# Shaping a nanobody against a Deinococcus anti-sigma factor antagonist

The target is an anti-sigma factor antagonist from Deinococcus: MNRPPVDLNIEQRGTDAARSIHLSGRLDAHQVPAFLGAAQPLAPHTTLDLAGVTFMDSSGLAALVKLVRSAREQAASVEIVNVQDAVRLAMEITGLYAVLPIRTA

The binder begins as this nanobody: QVQLVESGGGSVQAGGSLRLSCAASGSTLSNYLVGWFRQAPGKEREGVAALNAGDGKTYYANSVKGRFTVSLDNAKNTVYLQMNSLKPEDTALYYCAAIPVKNLLRVFLGEFDYWGQGTQVTVSA

The predicted pose of the binder on its target:
Amino acid sequence: MNRPPVDLNIEQRGTDAARSIHLSGRLDAHQVPAFLGAAQPLAPHTTLDLAGVTFMDSSGLAALVKLVRSAREQAASVEIVNVQDAVRLAMEITGLYAVLPIRTA
Amino acid sequence: QVQLVESGGGSVQAGGSLRLSCAASGSTLSNYLVGWFRQAPGKEREGVAALNAGDGKTYYANSVKGRFTVSLDNAKNTVYLQMNSLKPEDTALYYCAAIPVKNLLRVFLGEFDYWGQGTQVTVSA
């Protein structure tokens, strides 16, 4: 078993007003529809917890940007927490780390 | 259109140093991001360091910060990875790769346009 199934696990917590979405696995082009289907419609306050996300491709990044843009259009809030180092490195290289609502702490 | 050749790999004791070189031909690196990647047996390839040759900014994985330094020699069209205080965990096949800065979003996939063939680094305890 050298290649386990690559799935995105999505767990939601909280209320209709303040929701946490906990992701684990890979957020890639194949997983984006499931992610967006789970995250939309946005709650007024949504936290995206990426502690379990070990890989993200450009489609996954585009999905995060889409949610952030949608939140601003609806006067809702999105926070992104617990970004792992490989994803942080890619976000910094692309210049997106500074413009995404990432909370470090 | 860009060809990349790595050199400088080898075997070294823990605590030692190596300098990897990534010589480019076919085009200057001035509009490219040059990245160093590594892959240990049984693991996924991971980004180690990168240099944006257009603005001079450098980026490092947390596991190598303070120990590795990436630099560019424009005259030689060569990017270096200076690796100090090496640990057995640094053992891997090291690749350099280049992507035009206009295509930076592909960095997430490791979808660089040009890749070297890799150079082995082995760090013994």

Numbering is sequential along each chain, not by an antibody scheme. Every structure and effect described here is a computed prediction, untested by experiment.

The target site combines a loop, Phe55 to Asp57, with helical residues including Leu61 and much of Asp85 to Thr94. Initially, the binder's third recognition loop, CDR3, meets both parts, while its Leu33 (CDR1) and Tyr59 (CDR2) rest against target Ile93. In the framework, Tyr60 and Asn62 hydrogen-bond to target Arg88 and Asp85, respectively.

Each round makes substitutions in the template, the best binder so far. They come in groups, so an outcome belongs to the whole group.

## Round 1: Tyr59His and Val107Ala

With Tyr59His and Val107Ala, predicted affinity falls. Histidine keeps tyrosine's contacts with target Glu92 and Ile93, but alanine in CDR3 scarcely reaches Ile93, where valine packed. Lost hydrophobic contact is a plausible cost.

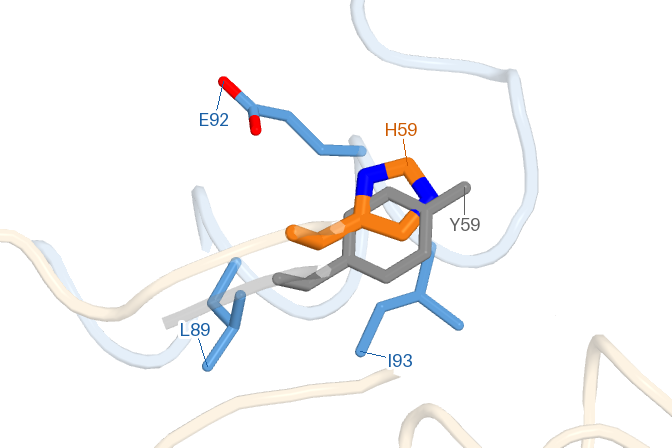
Tyr59His near target Leu89, Glu92 and Ile93, with the old side chain gray, the new orange and target residues blue. Throughout, dashed lines are the polar contacts of just the one model drawn; a bond that most other predictions lack is treated as absent in the text.

## Round 2: Leu104Ile and Leu109Lys

Leu104Ile and Leu109Lys are predicted to boost binding, and both enter the template. Isoleucine settles against target Ile93, which leucine only grazed. Position 109 trades target Phe55 for Asp57, whose negative charge may suit lysine.

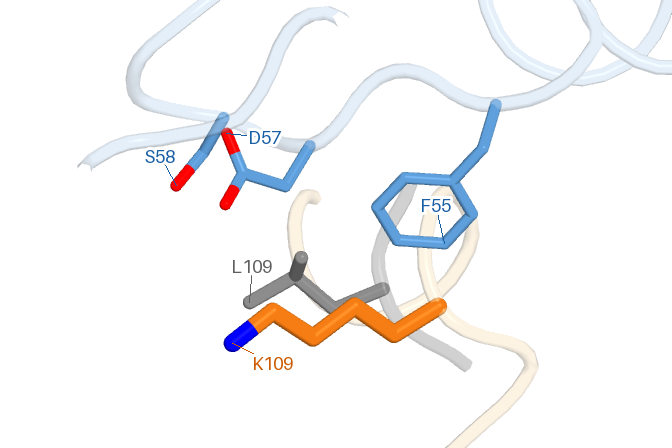
Leu109Lys beside target Phe55, Asp57 and Ser58.

## Round 3: Tyr59Leu, Leu105Ile and Phe108Tyr

The calculation strongly disfavors Tyr59Leu, Leu105Ile and Phe108Tyr together. In the template, Leu105 touches target Ser58 and Thr94, and Phe108 nestles among target Met56, Asp57, Leu61, Ala90, Met91 and Thr94. A hydroxyl may suit this largely nonpolar pocket poorly, but the variant cannot be placed reliably.

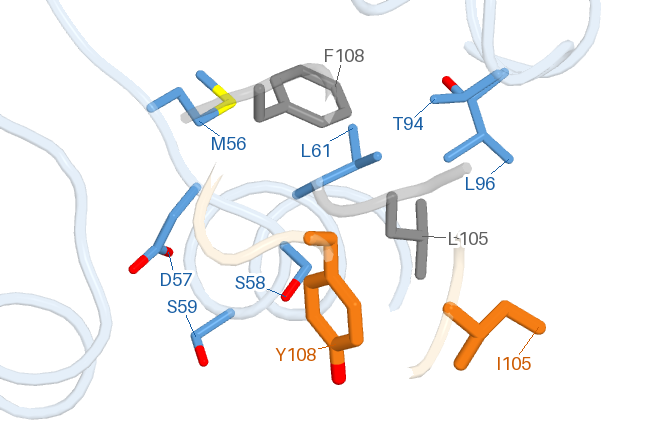
Phe108Tyr and Leu105Ile laid onto the template's pose, near target Met56, Leu61 and Thr94.

## Round 4: Ile104Val and Phe108Trp

Ile104Val with Phe108Trp gives a much poorer predicted binder. Tryptophan adds contact with target Val87 and a hydrogen bond to Thr94, yet valine nearly releases target Ile93, and binder Val107 loses target Ala90. The larger ring may gain its contacts at a neighbor's expense.

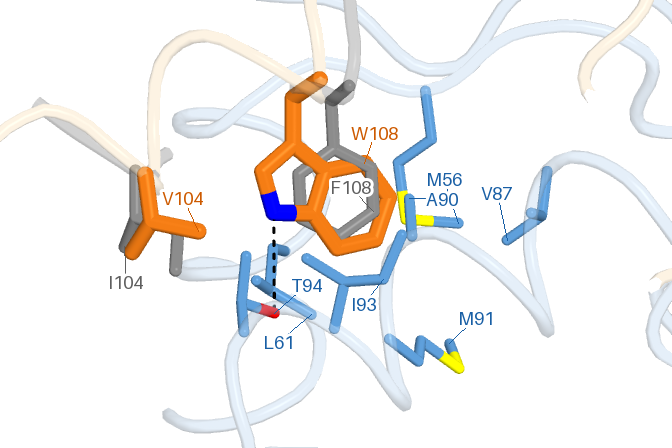
Phe108Trp and Ile104Val among target Val87, Ala90, Ile93 and Thr94.

## Round 5: Leu105Ile and Phe108Lys

Predicted affinity falls sharply with Leu105Ile and Phe108Lys. No trustworthy complex emerges. Burying a charge in phenylalanine's pocket is probably costly, and isoleucine's branching could disturb packing against target Ser58 and Thr94.

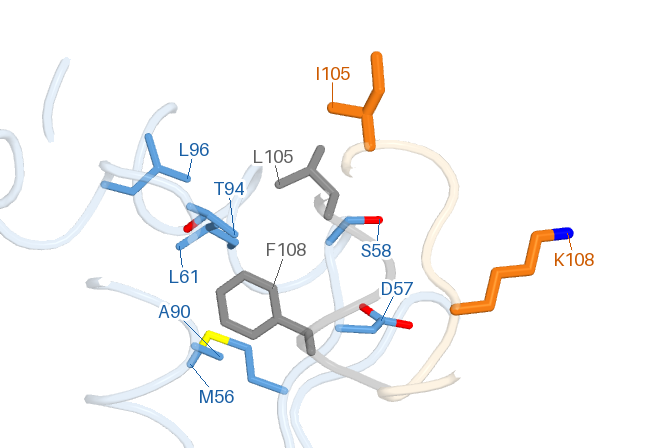
Phe108Lys and Leu105Ile overlaid on the template's pose, near target Ser58, Leu61 and Thr94.

## Round 6: Tyr59Phe, Phe108Trp and Lys109Tyr

Tyr59Phe, Phe108Trp and Lys109Tyr are expected to make a weaker binder. Phe59 retains target Glu92 and Ile93, while Tyr109 spreads along the target loop and hydrogen-bonds to its Met56 backbone. Trp108 gains target Ser58 but loses Met91 and Thr94, and binder Val107 again leaves target Ala90. Gains on the loop apparently fail to offset losses on the helix.

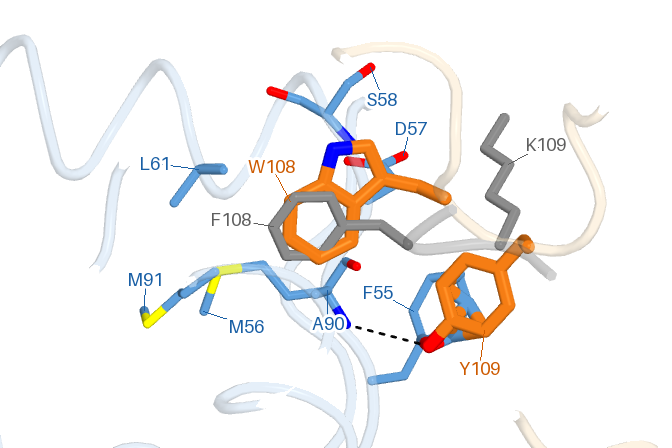
Phe108Trp and Lys109Tyr beside target Phe55, Met56, Asp57 and Leu61.

## Round 7: Ile104Met and Phe108Tyr

Ile104Met and Phe108Tyr are predicted to diminish binding greatly. Position 104 shifts from target Ile93 to Thr94. Tyrosine hydrogen-bonds to that threonine but gives up target Met56, and binder Val107 loses target Ala90. Again, a hydrogen bond seems poor compensation for disturbed packing.

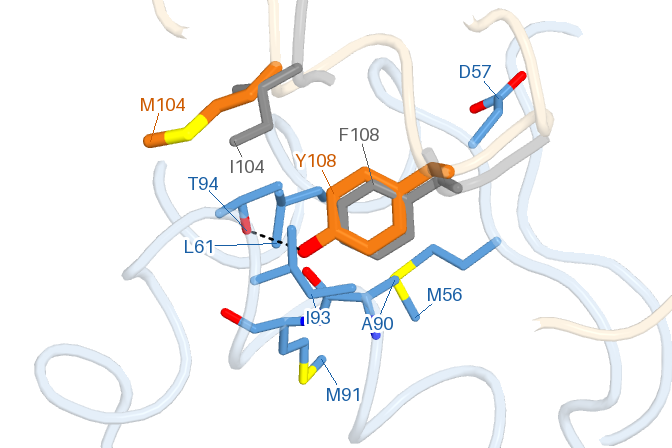
Phe108Tyr and Ile104Met near target Met56, Ala90, Ile93 and Thr94.

## Round 8: Ile104Val and Leu105Arg

Ile104Val plus Leu105Arg is disfavored by the calculation. Valine only brushes target Ile93, and arginine retains little of leucine's contact with target Ser58 and Thr94. Binder Ala50 and Val107 also lose target Ile93 and Ala90, respectively, suggesting wider loosening.

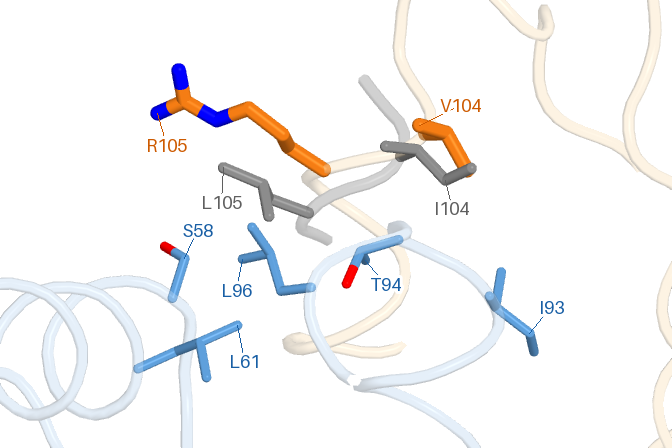
Leu105Arg and Ile104Val near target Ser58, Ile93 and Thr94.

## Round 9: Leu33Ile and Phe108Met

Predicted affinity rises with Leu33Ile and Phe108Met, and this variant becomes the template. Methionine touches the same target residues as phenylalanine, while position 33 largely withdraws from target Ile93. A flexible nonpolar chain may fit the pocket more comfortably, though the contacts alone do not explain the gain.

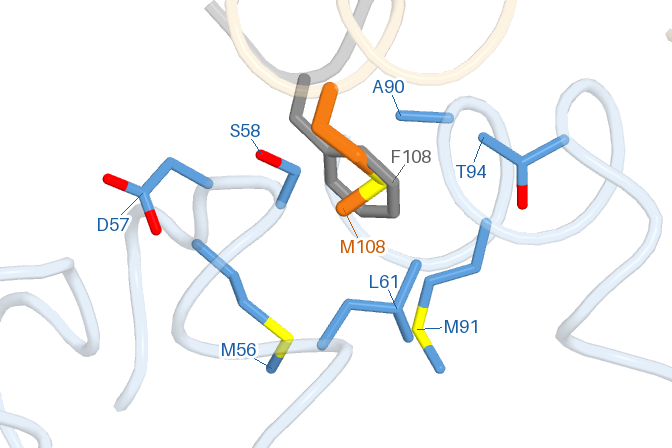
Phe108Met among target Met56, Leu61, Ala90 and Met91.

## Round 10: Pro100Gly, Lys109Gly and Glu111Asp

Pro100Gly, Lys109Gly and Glu111Asp yield a better predicted binder, and all are carried forward. Positions 100 and 111 make no lasting target contact before or after. Glycine mostly surrenders lysine's contacts, by now target Phe55 and Asp57, while binder Met108 gains target Ser58. Extra backbone freedom may help CDR3 settle.

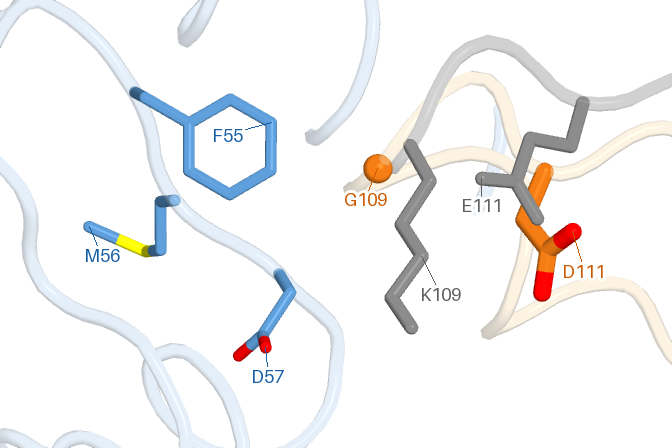
Lys109Gly and Glu111Asp with target Phe55, Met56 and Asp57.

## Round 11: Tyr59Gly and Gly109Phe

A far weaker binder is expected from Tyr59Gly and Gly109Phe. Its placement is uncertain, but it lacks the ring that covered target Glu92 and Ile93, and adds bulk where glycine merely skimmed the target loop. Either could hurt.

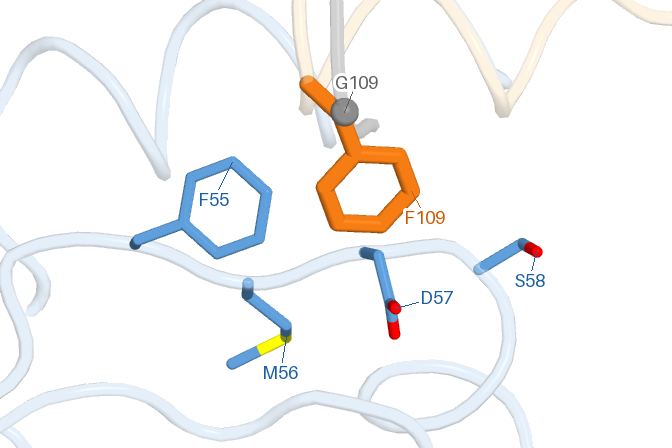
Gly109Phe laid onto the template's pose, beside target Phe55 through Ser58.

## Round 12: Ile33Leu, Leu105Gly and Met108Gly

With Ile33Leu, Leu105Gly and Met108Gly, predicted affinity falls steeply. No dependable pose results. Position 33 had little contact to lose, whereas the glycines strip away side chains that met target Thr94 and filled the pocket, the likelier damage.

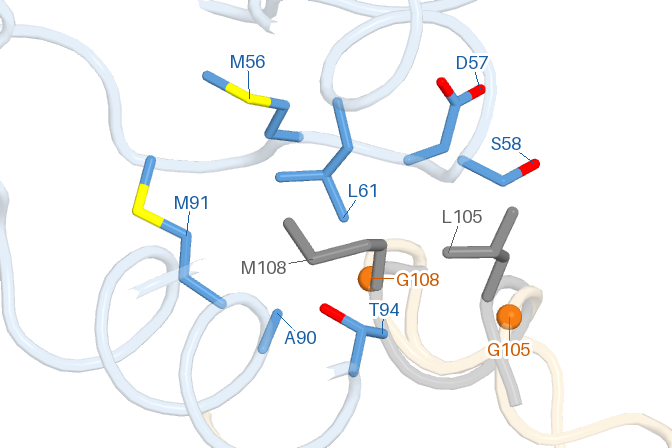
Met108Gly and Leu105Gly with target Met56, Leu61 and Thr94.

## Round 13: Tyr59Glu and Val107Ile

Tyr59Glu with Val107Ile is heavily disfavored by the calculation. The new contacts cannot be assigned. Glutamate might repel target Glu92, and isoleucine might crowd valine's place against target Ala90 and Ile93.

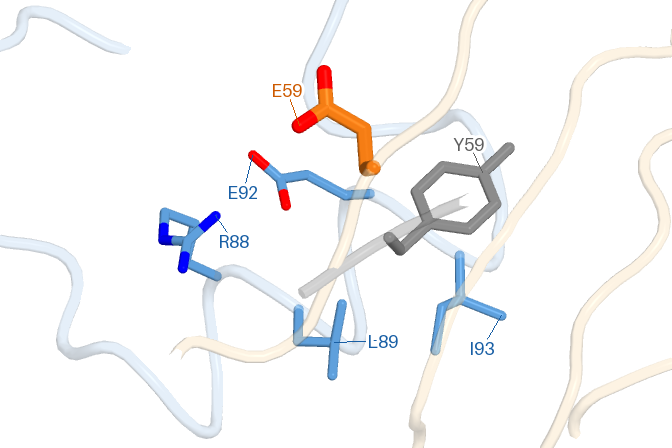
Tyr59Glu near target Arg88, Leu89, Glu92 and Ile93.

## Round 14: Met108Phe and Gly109Leu

Met108Phe and Gly109Leu, both returns to starting residues, make a far poorer predicted binder. Phenylalanine misses target Met91, leucine hardly reaches target Phe55, and binder Ile104 loses target Ile93. This fits the idea that CDR3 benefits from flexibility here.

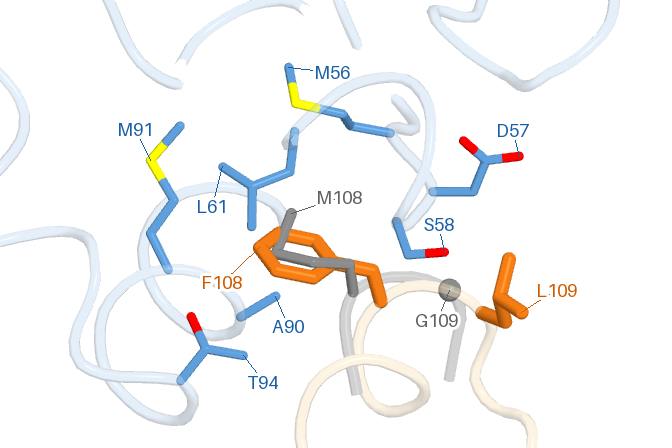
Met108Phe and Gly109Leu near target Met56, Asp57 and Met91.

## Round 15: Tyr59Lys and Val107Ile

Tyr59Lys and Val107Ile are predicted to diminish binding severely. The complex is again unresolved. Since both charges at position 59 fare badly, losing tyrosine's packing against target Glu92 and Ile93 may matter more than charge, though the shared Val107Ile could also be responsible.

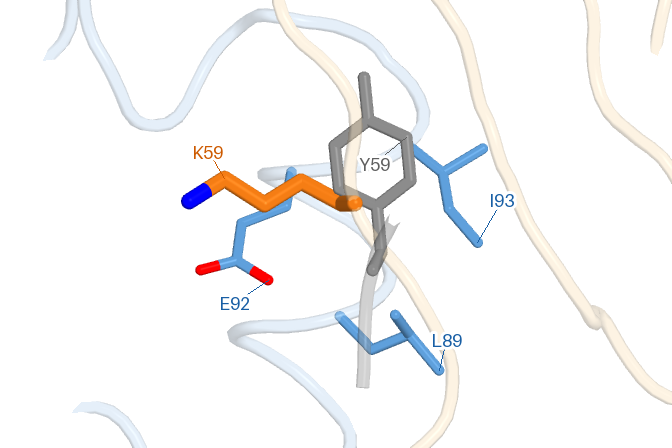
Tyr59Lys beside target Leu89, Glu92 and Ile93.

## Round 16: Ile33Leu and Tyr59Val

Ile33Leu with Tyr59Val is expected to bind much more weakly. Leucine regains target Ile93, and valine keeps tyrosine's partners while adding target Leu89. Binder Val107 loses target Ala90, but the contacts otherwise offer little explanation for so large a drop.

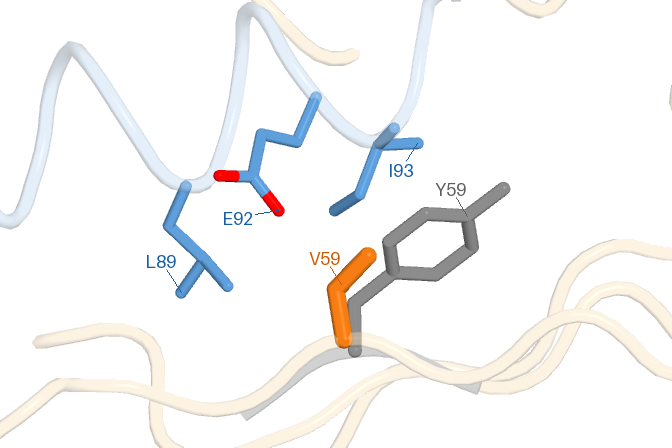
Tyr59Val with target Leu89, Glu92 and Ile93.

## Round 17: Tyr59Pro and Gly109Leu

Tyr59Pro and Gly109Leu send predicted affinity far below the template's. No convincing bound arrangement appears. Proline removes the ring facing target Glu92 and Ile93 and may distort the backbone, while leucine may restrict CDR3.

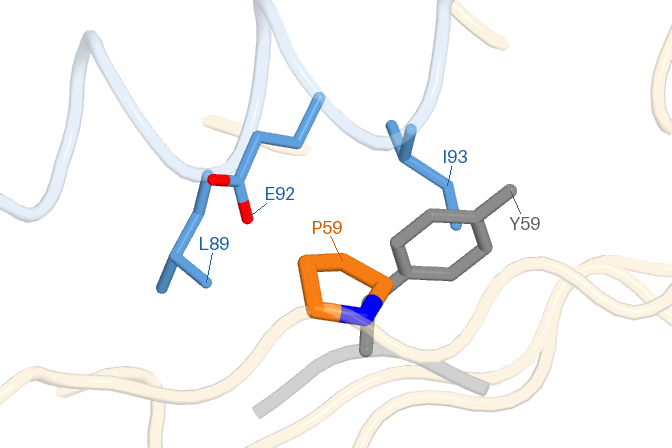
Tyr59Pro near target Leu89, Glu92 and Ile93.

## What this target wants from a binder

The best design is the round 10 template, a far better predicted binder than the start. It carries Leu33Ile, Pro100Gly, Leu104Ile, Phe108Met, Leu109Gly and Glu111Asp.

Its sequence is: QVQLVESGGGSVQAGGSLRLSCAASGSTLSNYIVGWFRQAPGKEREGVAALNAGDGKTYYANSVKGRFTVSLDNAKNTVYLQMNSLKPEDTALYYCAAIGVKNILRVMGGDFDYWGQGTQVTVSA

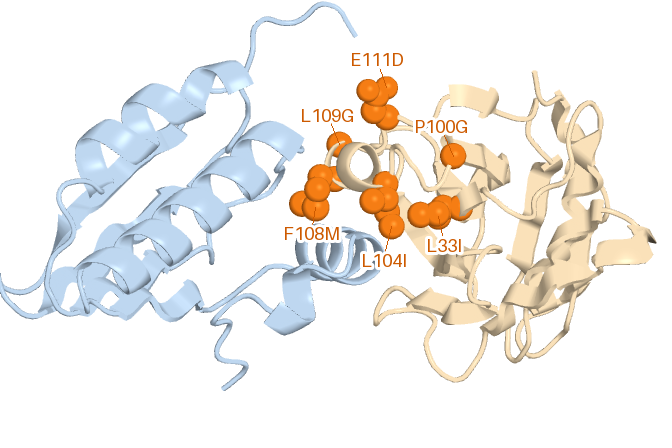
The final complex, with the target pale blue, the binder pale orange and side chains that differ from the start as orange spheres.

The predictions favor a nonpolar CDR3 face. Binder Met108 fills the pocket between the target's loop and helices, while Ile104, Leu105 and Val107 cover target Ala90, Ile93 and Thr94. Glycine at binder positions 100 and 109 accompanies the best result. Outside CDR3, the favored design keeps Tyr59 against target Glu92 and Ile93, Ala50 against that same isoleucine, and the framework hydrogen bonds from Tyr60 and Asn62.

The calculation disfavors combinations that replace binder Tyr59, shrink the nonpolar side chains at 104, 105 or 107, or put tryptophan, tyrosine, lysine or glycine at 108. No substitution is tested alone, so these preferences are inferences. Together, they favor preserving hydrophobic packing along the target helix over adding hydrogen bonds at its expense.